Interviewer: The target is the bacterial ribonuclease VapC: MTFFVDANVIVYSVTDCVQQEACARLLEAIAKGADGRTSASALEEVWHLERNGRLGGQTGVAEGAHRMLTPLVPVTDEAFALALTVEAPRLGASDRIHVGTCLAHGIGTIVTADKGFDHVRGLRRVDPGNARAIRRLVGSG

The starting design is an 81-residue minibinder: GKQDIINLAKAMAEGVNKILDELEKIKPKKKVKAARKSLRFVTFELIALVRKSKQPDMDILRKEAIEFFKGDFKLILAMLD

This is the structural model for those sequences.
Amino acid sequence: MTFFVDANVIVYSVTDCVQQEACARLLEAIAKGADGRTSASALEEVWHLERNGRLGGQTGVAEGAHRMLTPLVPVTDEAFALALTVEAPRLGASDRIHVGTCLAHGIGTIVTADKGFDHVRGLRRVDPGNARAIRRLVGSG
Amino acid sequence: GKQDIINLAKAMAEGVNKILDELEKIKPKKKVKAARKSLRFVTFELIALVRKSKQPDMDILRKEAIEFFKGDFKLILAMLD
Repeated sequence: MTFFVDANVIVYSVTDCVQQEACARLLEAIAKGADGRTSASALEEVWHLERNGRLGGQTGVAEGAHRMLTPLVPVTDEAFALALTVEAPRLGASDRIHVGTCLAHGIGTIVTADKGFDHVRGLRRVDPGNARAIRRLVGSG
Repeated sequence: GKQDIINLAKAMAEGVNKILDELEKIKPKKKVKAARKSLRFVTFELIALVRKSKQPDMDILRKEAIEFFKGDFKLILAMLD
């Protein structure tokens, strides 16, 4: 099963936070073959934080995430058009583009700590800290 | 095969963790903690690189993995400066 990995999973895996261990374990499962993918727009968020020193001086995080999560899900005209239609009051434009990208490619699951993705039509949010839900995602491939 | 190279990657990472244990005695603990997270991320990156590689020669792939790890090791140590 293909699932979409939000930027915060990658960021939390390399930062000092309560979500760190769970996000790191998910990336390990992806490195070992689970079909987690992301997009250039999500990696741009990671790269922006990296460039601005927000990842504790670490370098190569966006590049390494690309290696783990390739092939990327393309952000197409259809993805953007769908993003404009997203009814999710707690999501900004960038997050709505992630939704539109998922919908355009038939991806029904996003892994993200952002509860703003709850109740998005056509998309199920899985919190990276939900160990049971994560095991089902990585074991279904 | 590839699993042997993945096992080598894990062994190299464990060796660096032991170096970080010693460096923690003289470097800021916050920087060492960040370096450990970076090391773990790099290890996952290397596992993915090996698993997805189309290189048919395991001796060549092994050498590529070691060289990749050496480059990342230098970057991780730079975090402690």

Where do they meet?

Designer: The binder's second helix lies across target helices bearing Val14, Leu27, Ala31, Val61 and Met68. Around this nonpolar patch sit the target's Glu21, Glu28, Lys32 and Arg67, and a loop containing Gln58. Every structure and binding outcome here is a computed prediction, not a measurement.

Interviewer: The first trial changes the binder's Lys10 to Glu. What happens?

Designer: Lys10, on the first helix, sits near the target's Lys32. The mutation is predicted to boost binding greatly. Glu10 forms a salt bridge with Lys32, and binder Ile47 now touches that lysine too. Turning repulsion into attraction probably outweighs having the target's Glu28 nearby. This variant becomes the template, the best design so far, on which further mutations are made and judged.

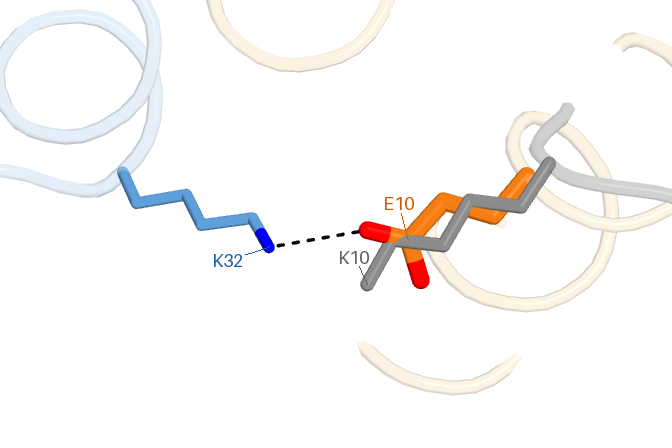
Lys10 to Glu beside target Lys32, with the old side chain gray, the new one orange and the target blue. Dashes in these pictures mark polar contacts in a single prediction; the discussion ignores those that don't recur across predictions.

Interviewer: What about Ala48 to Ser with Phe68 to Ile?

Designer: Ala48 rests against the target's Ala31 and Met68, while binder Phe68 grazes target Arg67. The pair ranks worse. Ser48 keeps the same neighbors, and Ile68 makes no lasting contact. A hydroxyl may suit that nonpolar spot poorly, but either mutation could be responsible.

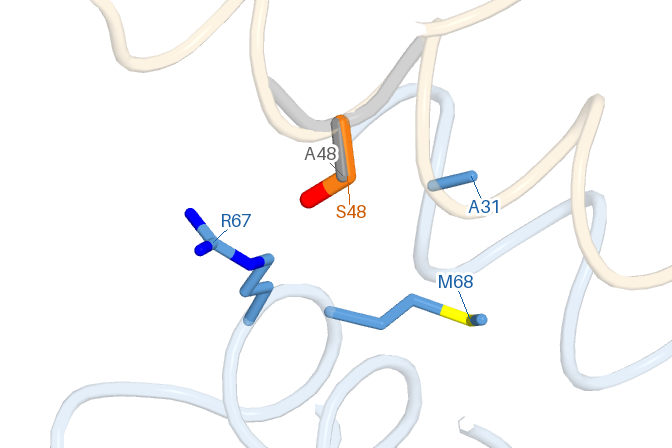
Ala48 to Ser, with target Ala31, Arg67 and Met68.

Interviewer: And Lys37 to Gly with Glu45 to Asp?

Designer: Lys37 lies against the target's Val14, Thr15 and Gln20; Glu45 touches its Gly64 and pairs with its Arg67. The predicted effect is neutral, so the template stays. Gly37 only brushes Gln20, but Asp45 keeps the salt bridge, and new contacts elsewhere may compensate.

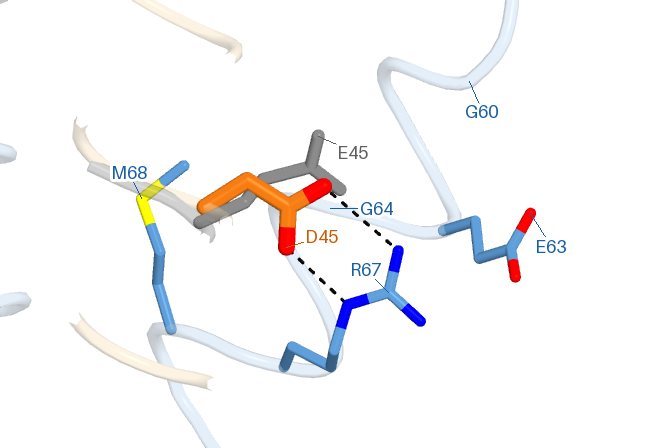
Glu45 to Asp, with target Gly64, Arg67 and their neighbors.

Interviewer: What does Glu45 to Asp do alone?

Designer: It shortens the acid that meets target Gly64 and Arg67, and the design ranks about the same. Asp45 still reaches both, suggesting that either length serves. The template keeps Glu45.

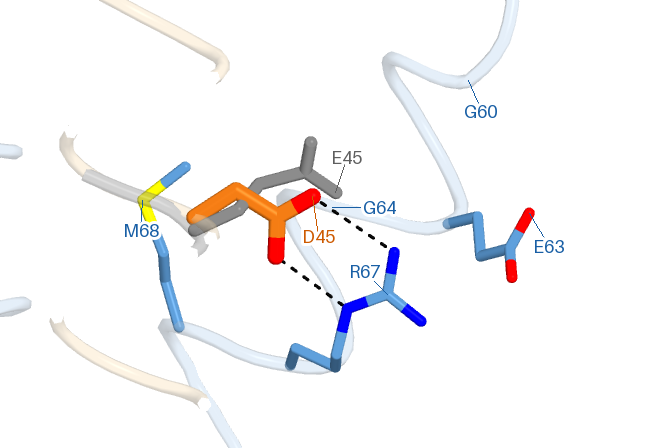
Glu45 to Asp near target Glu63, Gly64 and Arg67.

Interviewer: How about Met79 to Arg, on the third helix?

Designer: Met79 lightly touches the target's Gln58. Predicted binding is essentially unchanged. Arg79 leans on Gln58 and hydrogen bonds to the backbone of target Gly56, but these contacts bring no evident benefit, and Met79 stays.

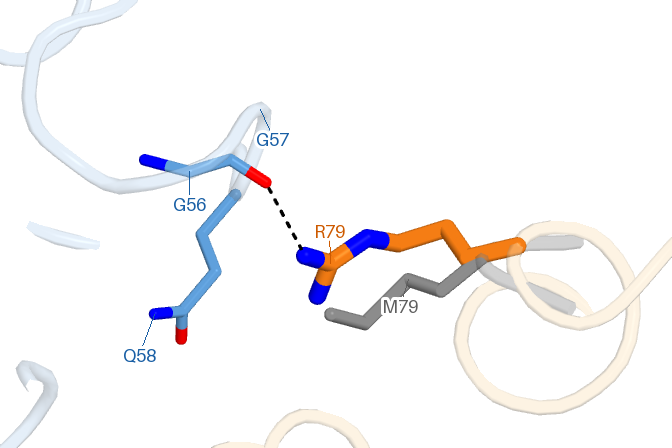
Met79 to Arg beside target Gly56, Gly57 and Gln58.

Interviewer: What comes of Ser38 to Gln?

Designer: Ser38 also just reaches target Gln58. The mutation is computed to be neutral and is not kept. Gln38 adds hydrogen bonds with Gln58 and the backbone of target Thr59, which may only repay the cost of taking those polar groups out of water.

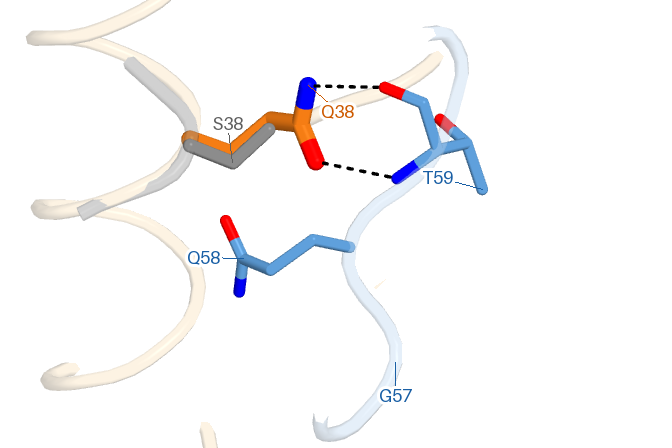
Ser38 to Gln, with target Gly57, Gln58 and Thr59.

Interviewer: And Lys37 to Arg with Ser38 to Ala?

Designer: Lys37 contacts the target's Val14, Thr15 and Gln20, and Ser38 skims its Gln58. The predicted effect is positive, and both mutations enter the template. Arg37 keeps those partners, reaches target Asp16 and hydrogen bonds to the Val14 backbone, while Ala38 settles against Gln58. Arginine's reach and alanine's preference for helices could each help; this trial cannot separate them.

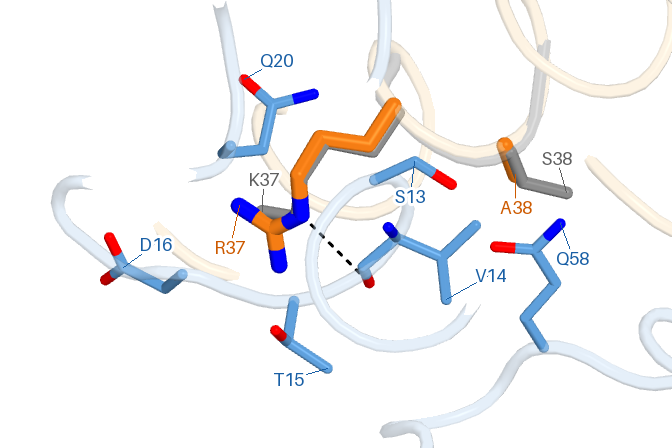
Lys37 to Arg and Ser38 to Ala, with target Val14, Thr15, Asp16, Gln20 and Gln58.

Interviewer: What happens with Phe44 to Ala?

Designer: Phe44 covers the target's Ala24, Leu27, Glu28 and Met68. The variant ranks about level with the template, which keeps Phe44. Ala44 touches only Glu28, but binder Arg40 gains a salt bridge to that glutamate, perhaps making up for the missing ring.

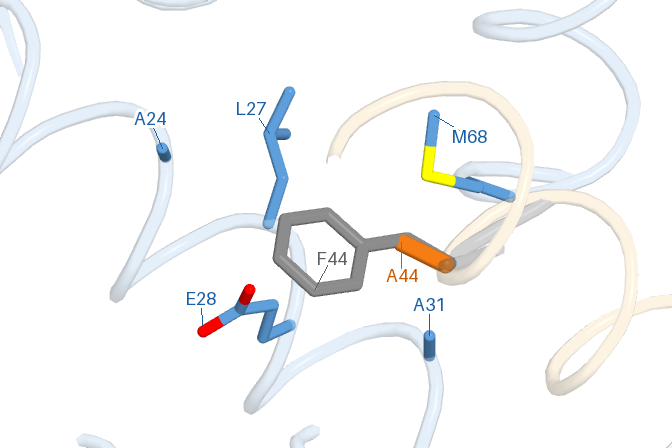
Phe44 to Ala, with target Ala24, Leu27, Glu28 and Met68.

Interviewer: How about Phe44 to Lys with Arg51 to Gln?

Designer: Phe44 sits on that same patch. Arg51 hydrogen bonds to the backbone of target Ala31 and lies along Lys32 and Gly33. The pair ranks far worse. The binder cannot be placed reliably, so its new contacts are unknown. A charge near target Leu27 and Met68 may cost more than simply removing the ring, though losing Arg51 could also matter.

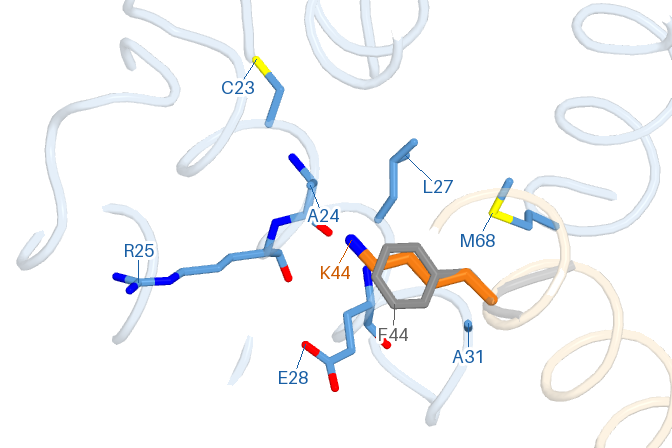
Phe44 to Lys, overlaid on the template's pose, with target Ala24, Leu27, Glu28 and Met68.

Interviewer: And Arg40 to Ile with Phe44 to Ala?

Designer: Arg40 forms a salt bridge with the target's Glu21, next to the patch under Phe44. The combination is computed to be unfavorable. Ile40 hardly reaches target Ala24, Ala44 touches only Met68, and binder Arg37 loses its packing against target Val14. Since Ala44 alone is tolerated, a plausible reading is that isoleucine cannot cover for the ring as arginine does.

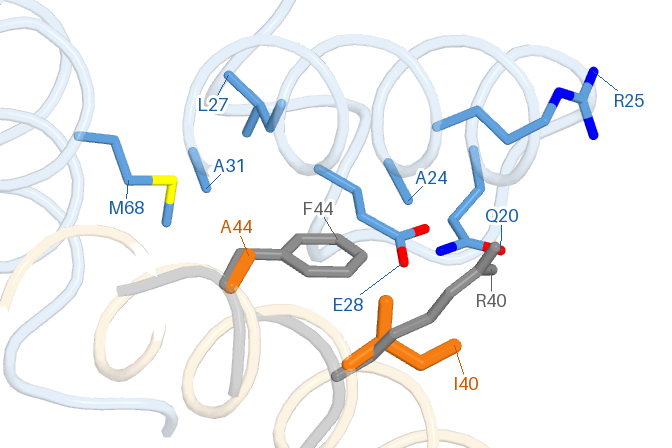
Arg40 to Ile and Phe44 to Ala, with target Ala24, Leu27, Glu28 and Met68.

Interviewer: What about Phe41 to His with Arg51 to Gln?

Designer: Phe41 nestles among the target's Val14, Leu27, Val61, Gly64, Ala65 and Met68, while Arg51 holds the Ala31 backbone. These mutations are predicted to diminish binding sharply. His41 hydrogen bonds to the Val61 backbone but loses Leu27, Gly64 and Ala65, and Gln51 bonds to the backbone of target Lys32 instead. A smaller, polar ring probably fills this pocket poorly. However, Gln51 also appears in the earlier large drop and may share the blame.

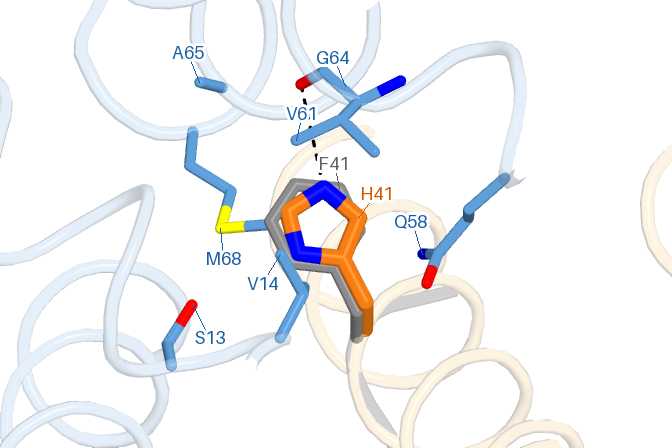
Phe41 to His among target Val14, Val61, Gly64, Ala65 and Met68.

Interviewer: How does Ala38 to Phe fare?

Designer: Ala38 rests on target Gln58. The ranking scarcely moves, and alanine stays. Phe38 finds no further partner, so there seems to be room here but little to gain by filling it.

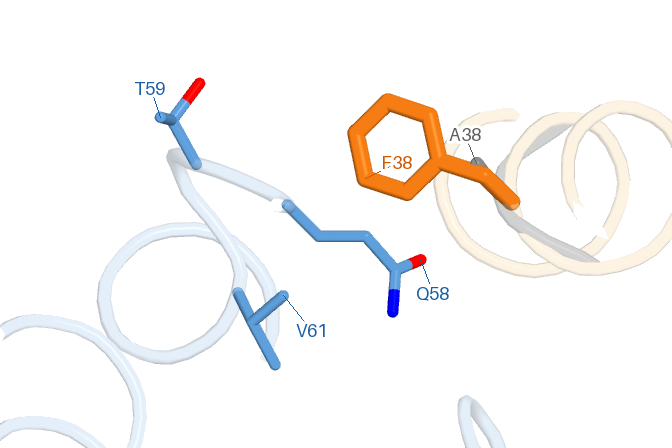
Ala38 to Phe, with target Gln58, Thr59 and Val61.

Interviewer: And Arg40 to Ser?

Designer: Arg40 pairs with target Glu21. The predicted effect is neutral, leaving the template as it is. Ser40 has no stable contact with the target, so that salt bridge looks dispensable, at least while Phe44 is present.

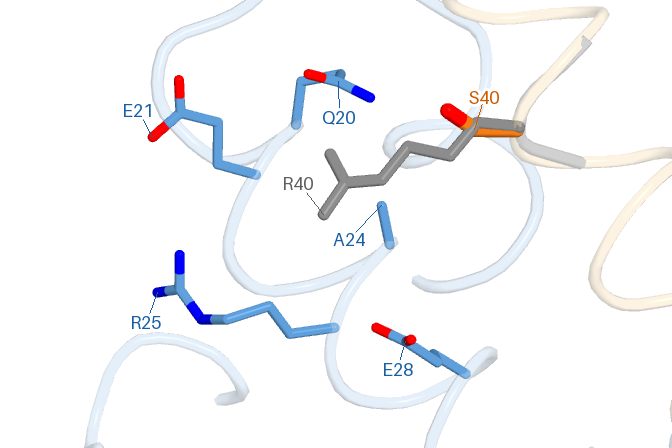
Arg40 to Ser, with target Glu21, Ala24, Arg25 and Glu28.

Interviewer: What follows from Ile47 to Asn with Leu49 to Lys?

Designer: Ile47 lies against the target's Ala31 and Lys32, and Leu49 grazes its Arg67. The predicted effect is negative. Asn47 keeps only Ala31, binder Glu10 loses its salt bridge to Lys32, and Lys49 presses against Arg67. Either the disruption around Lys32 or a positive charge beside Arg67 might account for it.

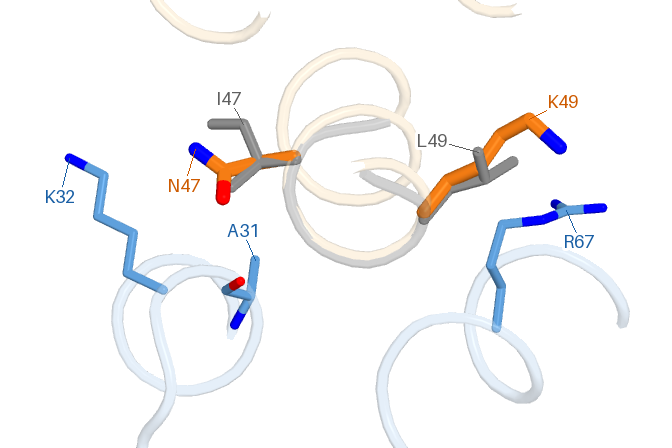
Ile47 to Asn and Leu49 to Lys, with target Ala31, Lys32 and Arg67.

Interviewer: How about Phe41 to Ser with Leu49 to Val?

Designer: Phe41 fills the nonpolar pocket, and Leu49 is at the edge of target Arg67. The pair is computed to be strongly unfavorable. Val49 contacts Arg67, but Ser41 merely brushes target Val14, and binder Arg37, Ala38 and Phe44 all lose interactions. The emptied pocket is the likelier cause, although neither mutation is tested alone.

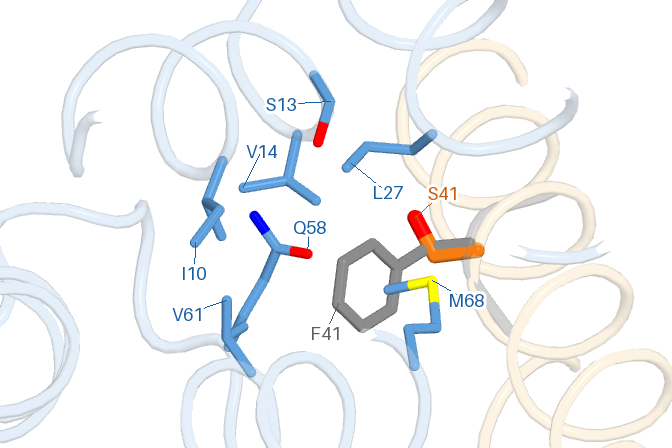
Phe41 to Ser, with target Val14, Leu27, Val61 and Met68.

Interviewer: And Leu49 to Ile with Asp72 to Lys?

Designer: Leu49 makes only glancing contact with target Arg67, and Asp72, on the third helix, has no consistent target partner. The pair ranks better and joins the template. Ile49 sits against Arg67, which may help. Yet Lys72 brings a like charge near that arginine, and Phe44 loses target Met68, so the contacts do not fully explain the gain.

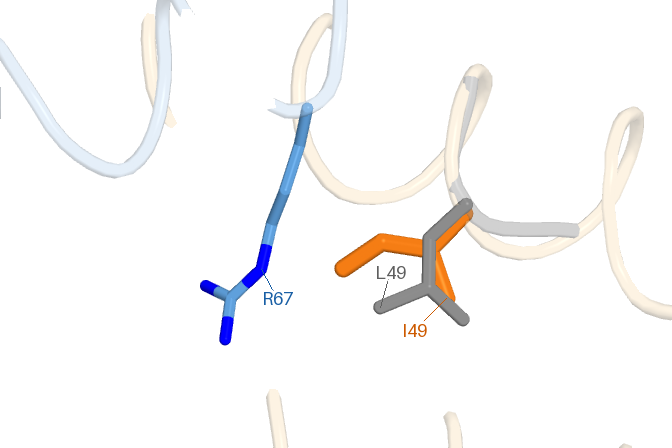
Leu49 to Ile beside target Arg67.

Interviewer: Which design is best overall?

Designer: The one carrying Lys10 to Glu, Lys37 to Arg, Ser38 to Ala, Leu49 to Ile and Asp72 to Lys. It ranks far better than the start, and its interface is predicted with confidence. Its sequence is: GKQDIINLAEAMAEGVNKILDELEKIKPKKKVKAARRALRFVTFELIAIVRKSKQPDMDILRKEAIEFFKGKFKLILAMLD

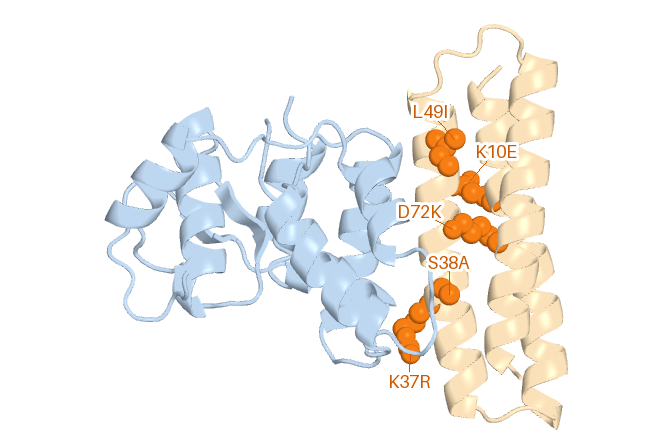
The final complex, with the target pale blue, the binder pale orange and side chains that differ from the start as orange spheres.

Interviewer: So what does this target want from a binder?

Designer: The predictions favor a helix that sets a large nonpolar ring, Phe41, among the target's Val14, Leu27, Val61 and Met68, supported by an acid at binder position 10 facing target Lys32. That acid is the only gain traced to a single mutation. Paired mutations favor Arg37 with Ala38 and Ile49 with Lys72, and argue for keeping nonpolar Ile47 and Ala48, plus Arg51 against the target's backbone.

Either acid at binder position 45 can meet target Arg67, and positions 38 and 79 accept the larger side chains tried without benefit. Arg40 or Phe44 can be trimmed singly, but the variant replacing both ranks worse. The predictions advise against lysine at position 10 and, on the less certain evidence of pairs, against small or polar residues at 41, lysine at 44 or 49, polar residues at 47 or 48, and glutamine at 51.